Substitutions in a minibinder against a DUF7344 domain-containing protein

The target is a DUF7344 domain-containing protein from Haladaptatus.

Target sequence: MTSDELSKSSSTTRRDGDDQGTNRVSLNTLCDLLANAHRRHILLYLSERTRTTISREQLLDHLAEVSDGSHEDTHRRLAIQLQHVHLPKLADHGMLEYNETTHSISYNANSRVEKMLDVVRGVSSTKEK

Starting binder sequence: SPREIIRRLFRVFREIFGEEEFRRFLRRNGRRKLVPMFASNKDSRREVRRRLGRLIAEVLREQ

Modelled complex:
Amino acid sequence: MTSDELSKSSSTTRRDGDDQGTNRVSLNTLCDLLANAHRRHILLYLSERTRTTISREQLLDHLAEVSDGSHEDTHRRLAIQLQHVHLPKLADHGMLEYNETTHSISYNANSRVEKMLDVVRGVSSTKEK
Amino acid sequence: SPREIIRRLFRVFREIFGEEEFRRFLRRNGRRKLVPMFASNKDSRREVRRRLGRLIAEVLREQ
Repeated sequence: MTSDELSKSSSTTRRDGDDQGTNRVSLNTLCDLLANAHRRHILLYLSERTRTTISREQLLDHLAEVSDGSHEDTHRRLAIQLQHVHLPKLADHGMLEYNETTHSISYNANSRVEKMLDVVRGVSSTKEK
Repeated sequence: SPREIIRRLFRVFREIFGEEEFRRFLRRNGRRKLVPMFASNKDSRREVRRRLGRLIAEVLREQ
């Protein structure tokens, strides 16, 4: 049994939630995460509900509403993308926790990301204008 | 306005990542990484890219 393994595990699990922990997110990565309109809407929705666990279905309904989900195929495509692309990508970079069994989502608040979301809010609304 | 959004975005990028990382990002990736944030379904990505390039240059000259 090696205590070195435990130290590395602790380091890995402690990178979320802290300002110091988010310094590892590069500018390239942040831009990639925010490049997709759905991911921007996801983060903005969750950022206003930081102390509430959100279901995948609540999030899907919101995304369909803001994305003009007038077509059934568009809604189904969005559900697939949410489950298999967006939620995993956001979770992999520490923006949220996603439980694939319960379909529960919880947001990992971070002050630096919140500053970016304040700016991105205007960009997300340009879709309407 | 897109110009004001770019100004705010660059200010936040510098604040979070510092001037060196910000300039490196612009040199390597610049408007390419930013185009998706400003493109809509109605806009050609090529048009957005050209327009964004001019706006970025103008914003950088202001600062």

Every structure and outcome here comes from computation, and none from measurement.

Round 1. If I16V+F17L is made, the binder is predicted to bind far worse than the starting design, which remains the baseline. In the binder's first helix, Ile16 rests against target Arg112 and Met116, and Phe17 against target Ser26, Leu27 and Leu30. With both shortened, no reliable complex emerges. Lost hydrophobic bulk is a plausible cause, though the two effects cannot be separated.

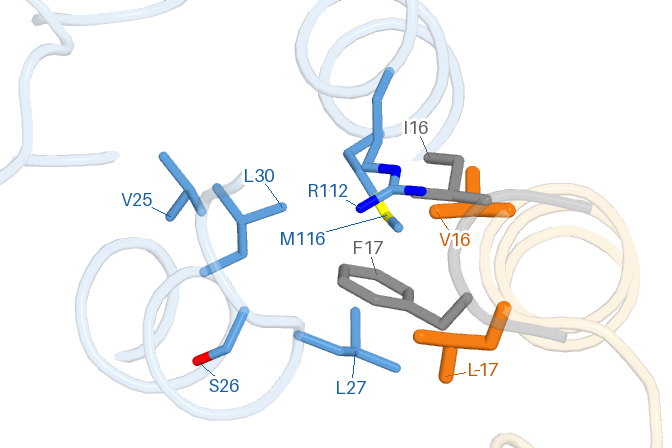
I16V+F17L near target Leu27, Leu30, Arg112 and Met116, with old side chains gray, new ones orange and target residues blue. Throughout, dashed lines are the polar contacts of just the one model drawn; some don't hold up in repeat predictions, and the text doesn't count them.

Round 2. I5L versus the baseline: predicted binding is better. Both side chains meet target Val123 from the first helix, so the contacts do not explain the gain. Leucine may fit more comfortably, and it generally favors helices more than isoleucine does. I5L is carried forward.

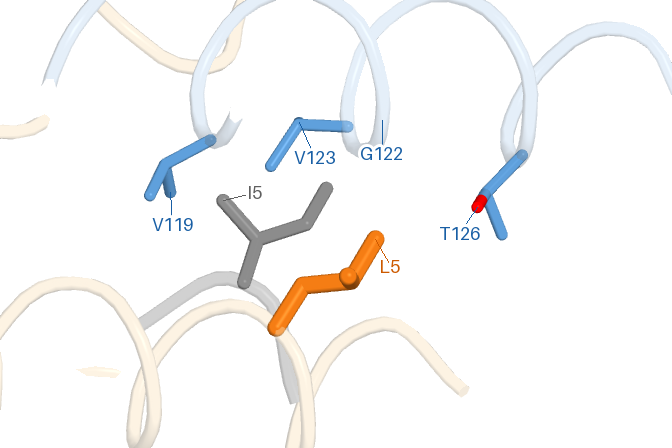
I5L beside target Val119, Gly122, Val123 and Thr126.

Round 3. Bearing F13Q+K42T, the binder is predicted to bind more strongly. Gln13 keeps the phenylalanine's contacts with target Leu27 and Met116 but leaves Cys31, while Thr42 gives up a glancing contact with target Glu128. Binder Glu21 now lies against target Leu27 and hydrogen-bonds to its backbone, binder Arg8 meets target Val119, and binder Met37 leaves target Cys31 and Leu34. The gain may come from this wider resettling. Both substitutions join the baseline.

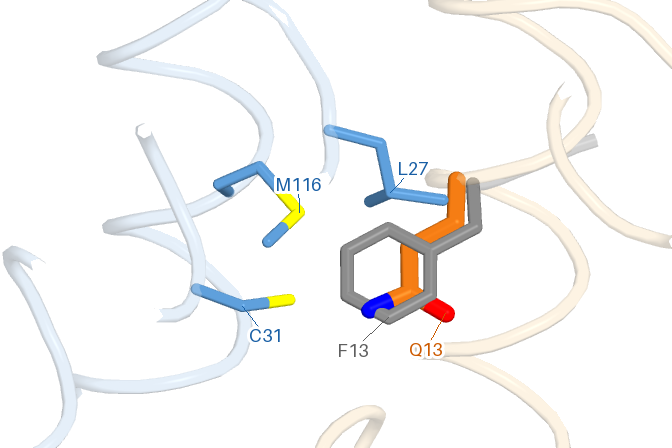
F13Q beside target Leu27, Cys31 and Met116.

Round 4. If M37I+D43Y is made, the binder is expected to bind worse, so the pair is dropped. Met37, in the binder's second helix, reaches target Arg40, Val120 and Val123, whereas isoleucine keeps only the valines. Binder position 43 has no lasting contact either way. A shorter, beta-branched residue may fit position 37 poorly, but an indirect effect of the tyrosine is possible.

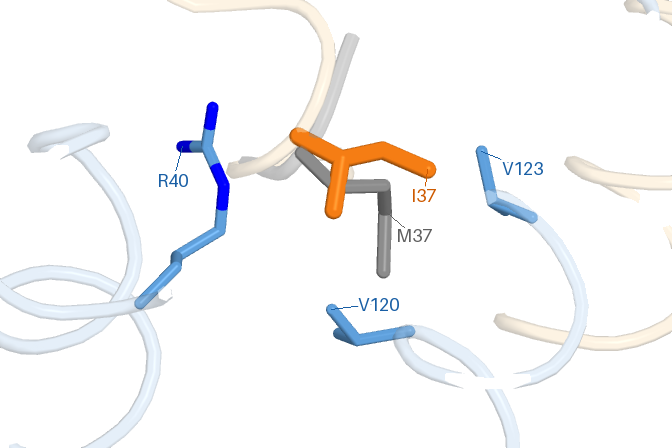
M37I beside target Arg40, Val120 and Val123.

Round 5. F38D versus the baseline: predicted binding is far worse. Binder Phe38 sits against target Val123, and the aspartate variant cannot be placed on the target with confidence. A short, charged side chain probably cannot replace the ring against this nonpolar surface, and it may also unsettle the binder's fold. Phe38 stays.

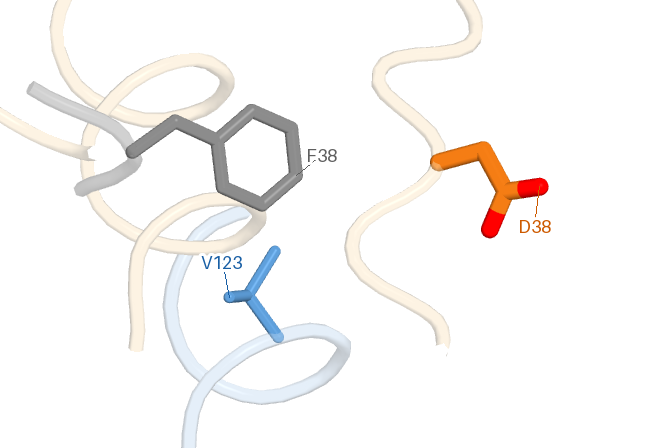
F38D near target Val123, with the variant overlaid on the baseline pose.

Round 6. Bearing F17A+F22H, the binder has much weaker predicted binding, and the baseline holds. Binder Phe17 covers target Ser26, Leu27 and Leu30, while binder Phe22 only grazes that same Leu27. The variant finds no dependable binding position. Removing the more engaged ring at 17 is the likelier cause, although it is not tested alone.

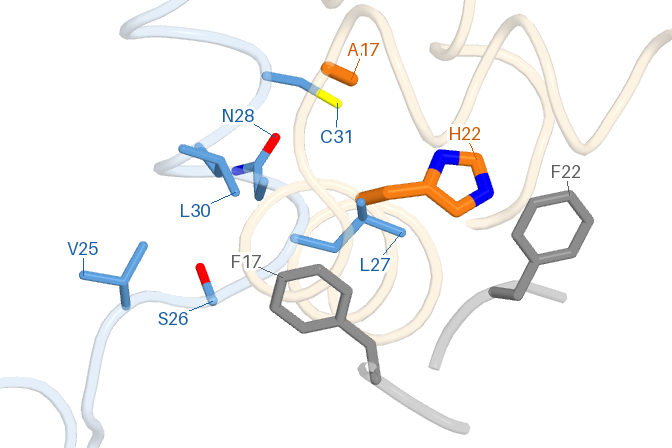
F17A+F22H overlaid on the baseline pose, near target Ser26, Leu27 and Leu30.

Round 7. If P36L+S40Y is made, modelled binding is far worse, and neither is kept. Binder Pro36 nestles against target Cys31, Leu34 and Ala35, with a backbone hydrogen bond to target Arg40. Leucine retains only that bond and the Ala35 contact. In the binder's loop, Tyr40 loses the serine's faint contacts, and binder Met37 trades target Arg40 and Val123 for Leu34. The larger residues may disturb how the end of the second helix sits.

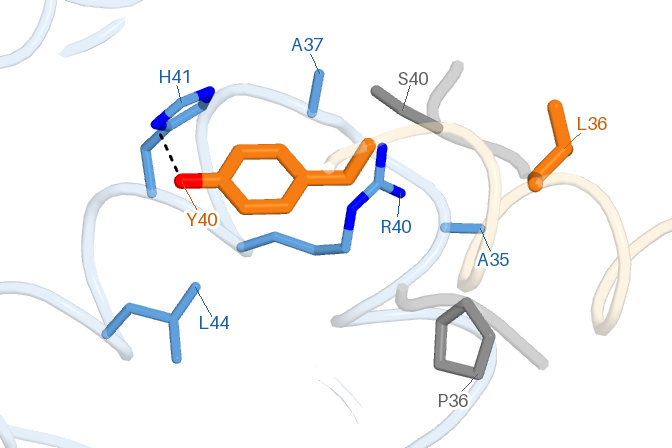
P36L+S40Y near target Ala35, Arg40 and His41, with the old binder overlaid on the new pose.

Round 8. E21G+P36E versus the baseline: predicted binding is far worse. Binder Gly21 loses the hydrogen bond to target Leu27 and scarcely reaches it. Binder Glu36 lets go of target Cys31 and Leu34, and binder Met37 shifts from target Arg40, Val120 and Val123 to Leu34. New contacts, including a hydrogen bond from binder Asn29 to target Asn28, do not compensate, perhaps because both ends of the second helix are disturbed. The pair is discarded.

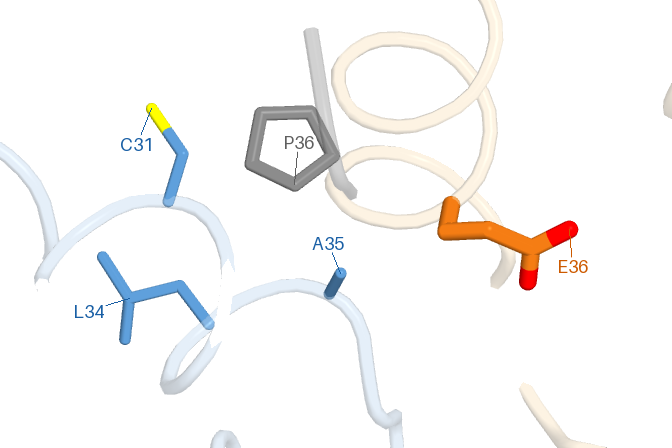
P36E beside target Cys31, Leu34 and Ala35.

Round 9. Bearing L9S+L34Q, the binder is computed to bind much less strongly, so the baseline stands. Binder Leu9 presses on target Met116 and Val119, which the small, polar serine hardly reaches, and neighboring binder Arg8 also loses target Val119. Binder position 34 is marginal to the interface before and after. Uncovering the hydrophobic patch is the likely cost, though Gln34 may contribute.

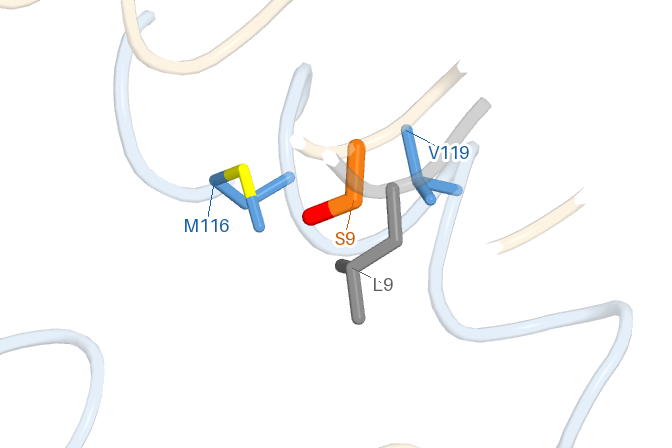
L9S beside target Met116 and Val119.

Round 10. If V12L+N41D is made, the binder is predicted to bind about equally well. Leu12 keeps the valine's contact with target Lys115 and exchanges Val119 for Met116. Binder loop position 41 has no persistent partner in either form. One nonpolar contact seems to stand in for another, and the baseline is unchanged.

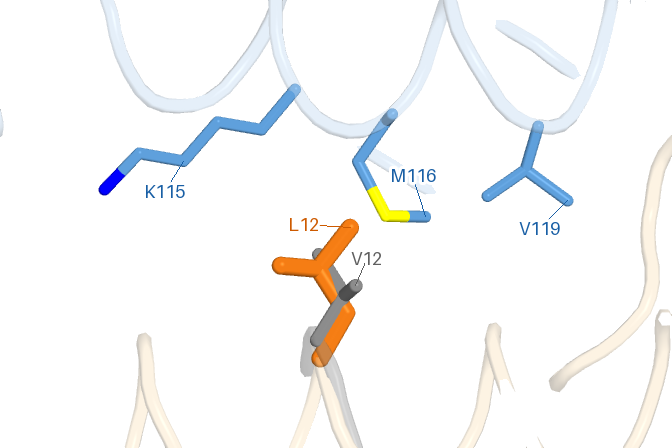
V12L beside target Lys115, Met116 and Val119.

Round 11. L9V+M37L versus the baseline: predicted binding is roughly equivalent. Binder Val9 holds target Val119 but loses Met116, and binder Leu37 meets target Leu34 instead of Arg40, Val120 and Val123. Binder Val12 loses target Lys115, and binder Pro36 loses target Cys31 and Leu34. New hydrogen bonds, from the binder's Ala39 backbone to target Arg40 and from its Asn41 to target His38, may offset these losses. The pair is not adopted.

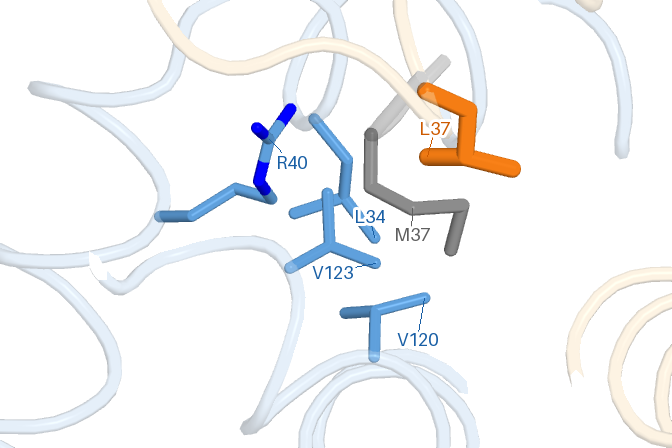
M37L among target Leu34, Arg40, Val120 and Val123.

Round 12. Bearing F25W+L34I, the binder is expected to bind less strongly, and the baseline stays. Trp25 touches target Leu27, Asn28 and Cys31, just as phenylalanine does, while binder Ile34 loses the leucine's faint contacts. Binder Pro36 leaves target Cys31 and Leu34, although binder Lys33 gains a salt bridge to target Asp32. The bigger ring or the beta-branched isoleucine may nudge the helix.

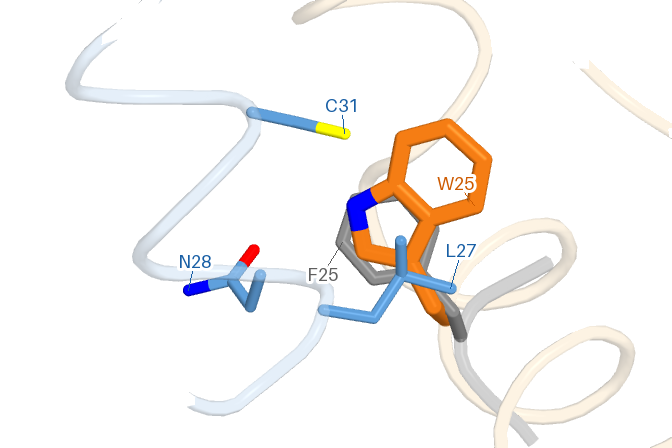
F25W beside target Leu27, Asn28 and Cys31.

Round 13. If E21Q is made, predicted binding is worse. Glutamine preserves both the packing against target Leu27 and the hydrogen bond to its backbone, so local contacts do not explain the drop. A charged carboxylate may be the stronger hydrogen-bond acceptor here, or the accompanying shifts at binder Pro36 and Met37 may matter. Glu21 is retained.

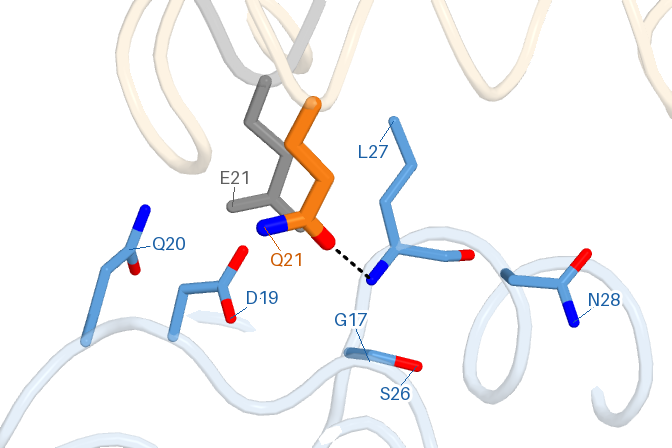
E21Q near target Ser26, Leu27 and Asn28.

Round 14. P36Y versus the baseline: modelled binding is worse. Of the proline's target partners, tyrosine keeps only Ala35, and the backbone hydrogen bond to target Arg40 passes to binder Ala39. Binder Met37 exchanges target Val120 and Val123 for Leu34. This lone substitution agrees with the leucine and glutamate variants in suggesting that compact, rigid proline suits the site. Pro36 stays.

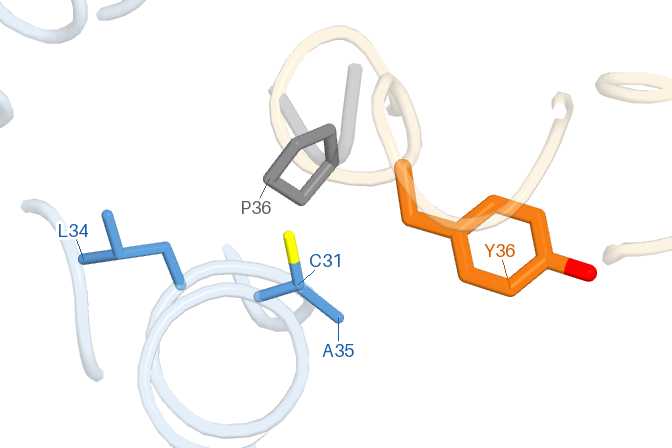
P36Y beside target Cys31, Leu34 and Ala35.

Round 15. Bearing P2L+K33L, the binder is predicted to bind more strongly. Lys33 only brushes target Cys31, whereas leucine settles against both Cys31 and Asp32, and binder Asn29 gains a hydrogen bond to target Asn28. Binder position 2 has no stable contact either way, so added packing at 33 is the likelier explanation, though it is not isolated. Binder Pro36 loses target Cys31 and Leu34, and binder Met37 swaps target Arg40 for Leu34, so those shifts need not be harmful in themselves. Both substitutions enter the baseline.

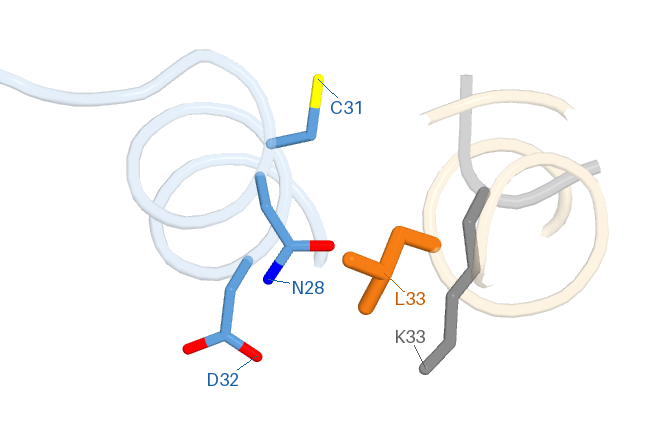
K33L beside target Asn28, Cys31 and Asp32.

Round 16. If F17W+L34F is made, the binder is expected to bind far worse, and the pair is dropped. Trp17 keeps target Ser26, Leu27 and Arg112, adding Leu30, Met116 and a hydrogen bond to the Val25 backbone. Binder Phe34 makes fuller contact with target Cys31, but binder Pro36 leaves target Ala35. The added contacts do not account for the drop; the larger rings may crowd the interface or the binder's core.

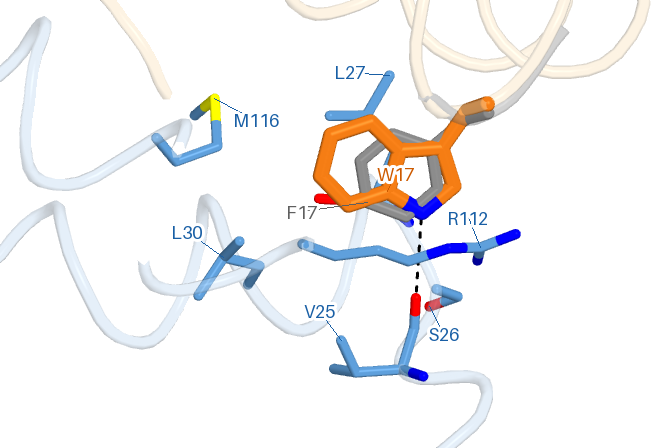
F17W among target Val25, Leu27, Leu30, Arg112 and Met116.

Round 17. L5F+E21K versus the baseline: predicted binding is far worse. Binder Phe5 still meets target Val123, but binder Lys21 loses both the packing and the hydrogen bond at target Leu27. Binder Leu33 slides from target Cys31 to Asn28. Given the E21Q result, losing the carboxylate is a plausible cause, although the bulkier Phe5 may add to it. Neither is kept.

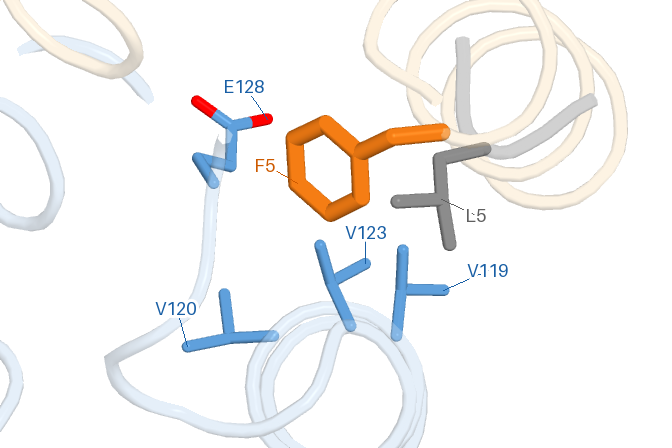
L5F near target Val119, Val120, Val123 and Glu128.

The best design overall is the baseline from round 15, carrying P2L+I5L+F13Q+K33L+K42T. Its interface is confidently modelled, and its predicted binding is far better than that of the starting design.

Final binder sequence: SLRELIRRLFRVQREIFGEEEFRRFLRRNGRRLLVPMFASNTDSRREVRRRLGRLIAEVLREQ

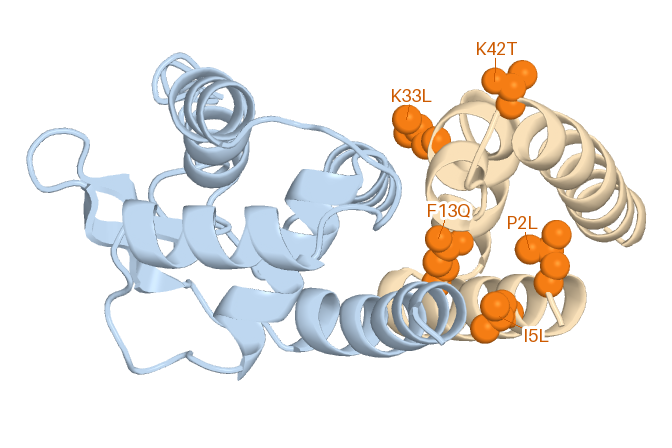
The final complex, with the target pale blue, the binder pale orange and side chains that differ from the start as orange spheres.

The predictions favor a binder that covers this target's largely hydrophobic surface with two helices of closely sized side chains. On the first, they favor leucine at 5 against target Val123, aliphatic residues at 9 and 12 near target Met116 and Val119, isoleucine at 16 by target Arg112, and phenylalanine at 17 by target Ser26 and Leu27. Binder positions 9 and 12 accept leucine or valine in the pairs tried, and 13 accepts glutamine in place of an aromatic ring.

On the second helix, they favor glutamate at 21 for the backbone of target Leu27, phenylalanine at 25 and leucine at 33 around target Cys31, proline at 36 against target Ala35, methionine or possibly leucine at 37 against target Leu34, and phenylalanine at 38 against target Val123. Single substitutions support the choices at binder positions 5, 21, 36 and 38, while the rest are inferred from pairs. The predictions argue against removing the binder's negative charge at 21, replacing its Pro36, putting small polar residues at 9 or 38, shrinking the ring at 17, or enlarging 17 or 25 to tryptophan, even where that adds contacts.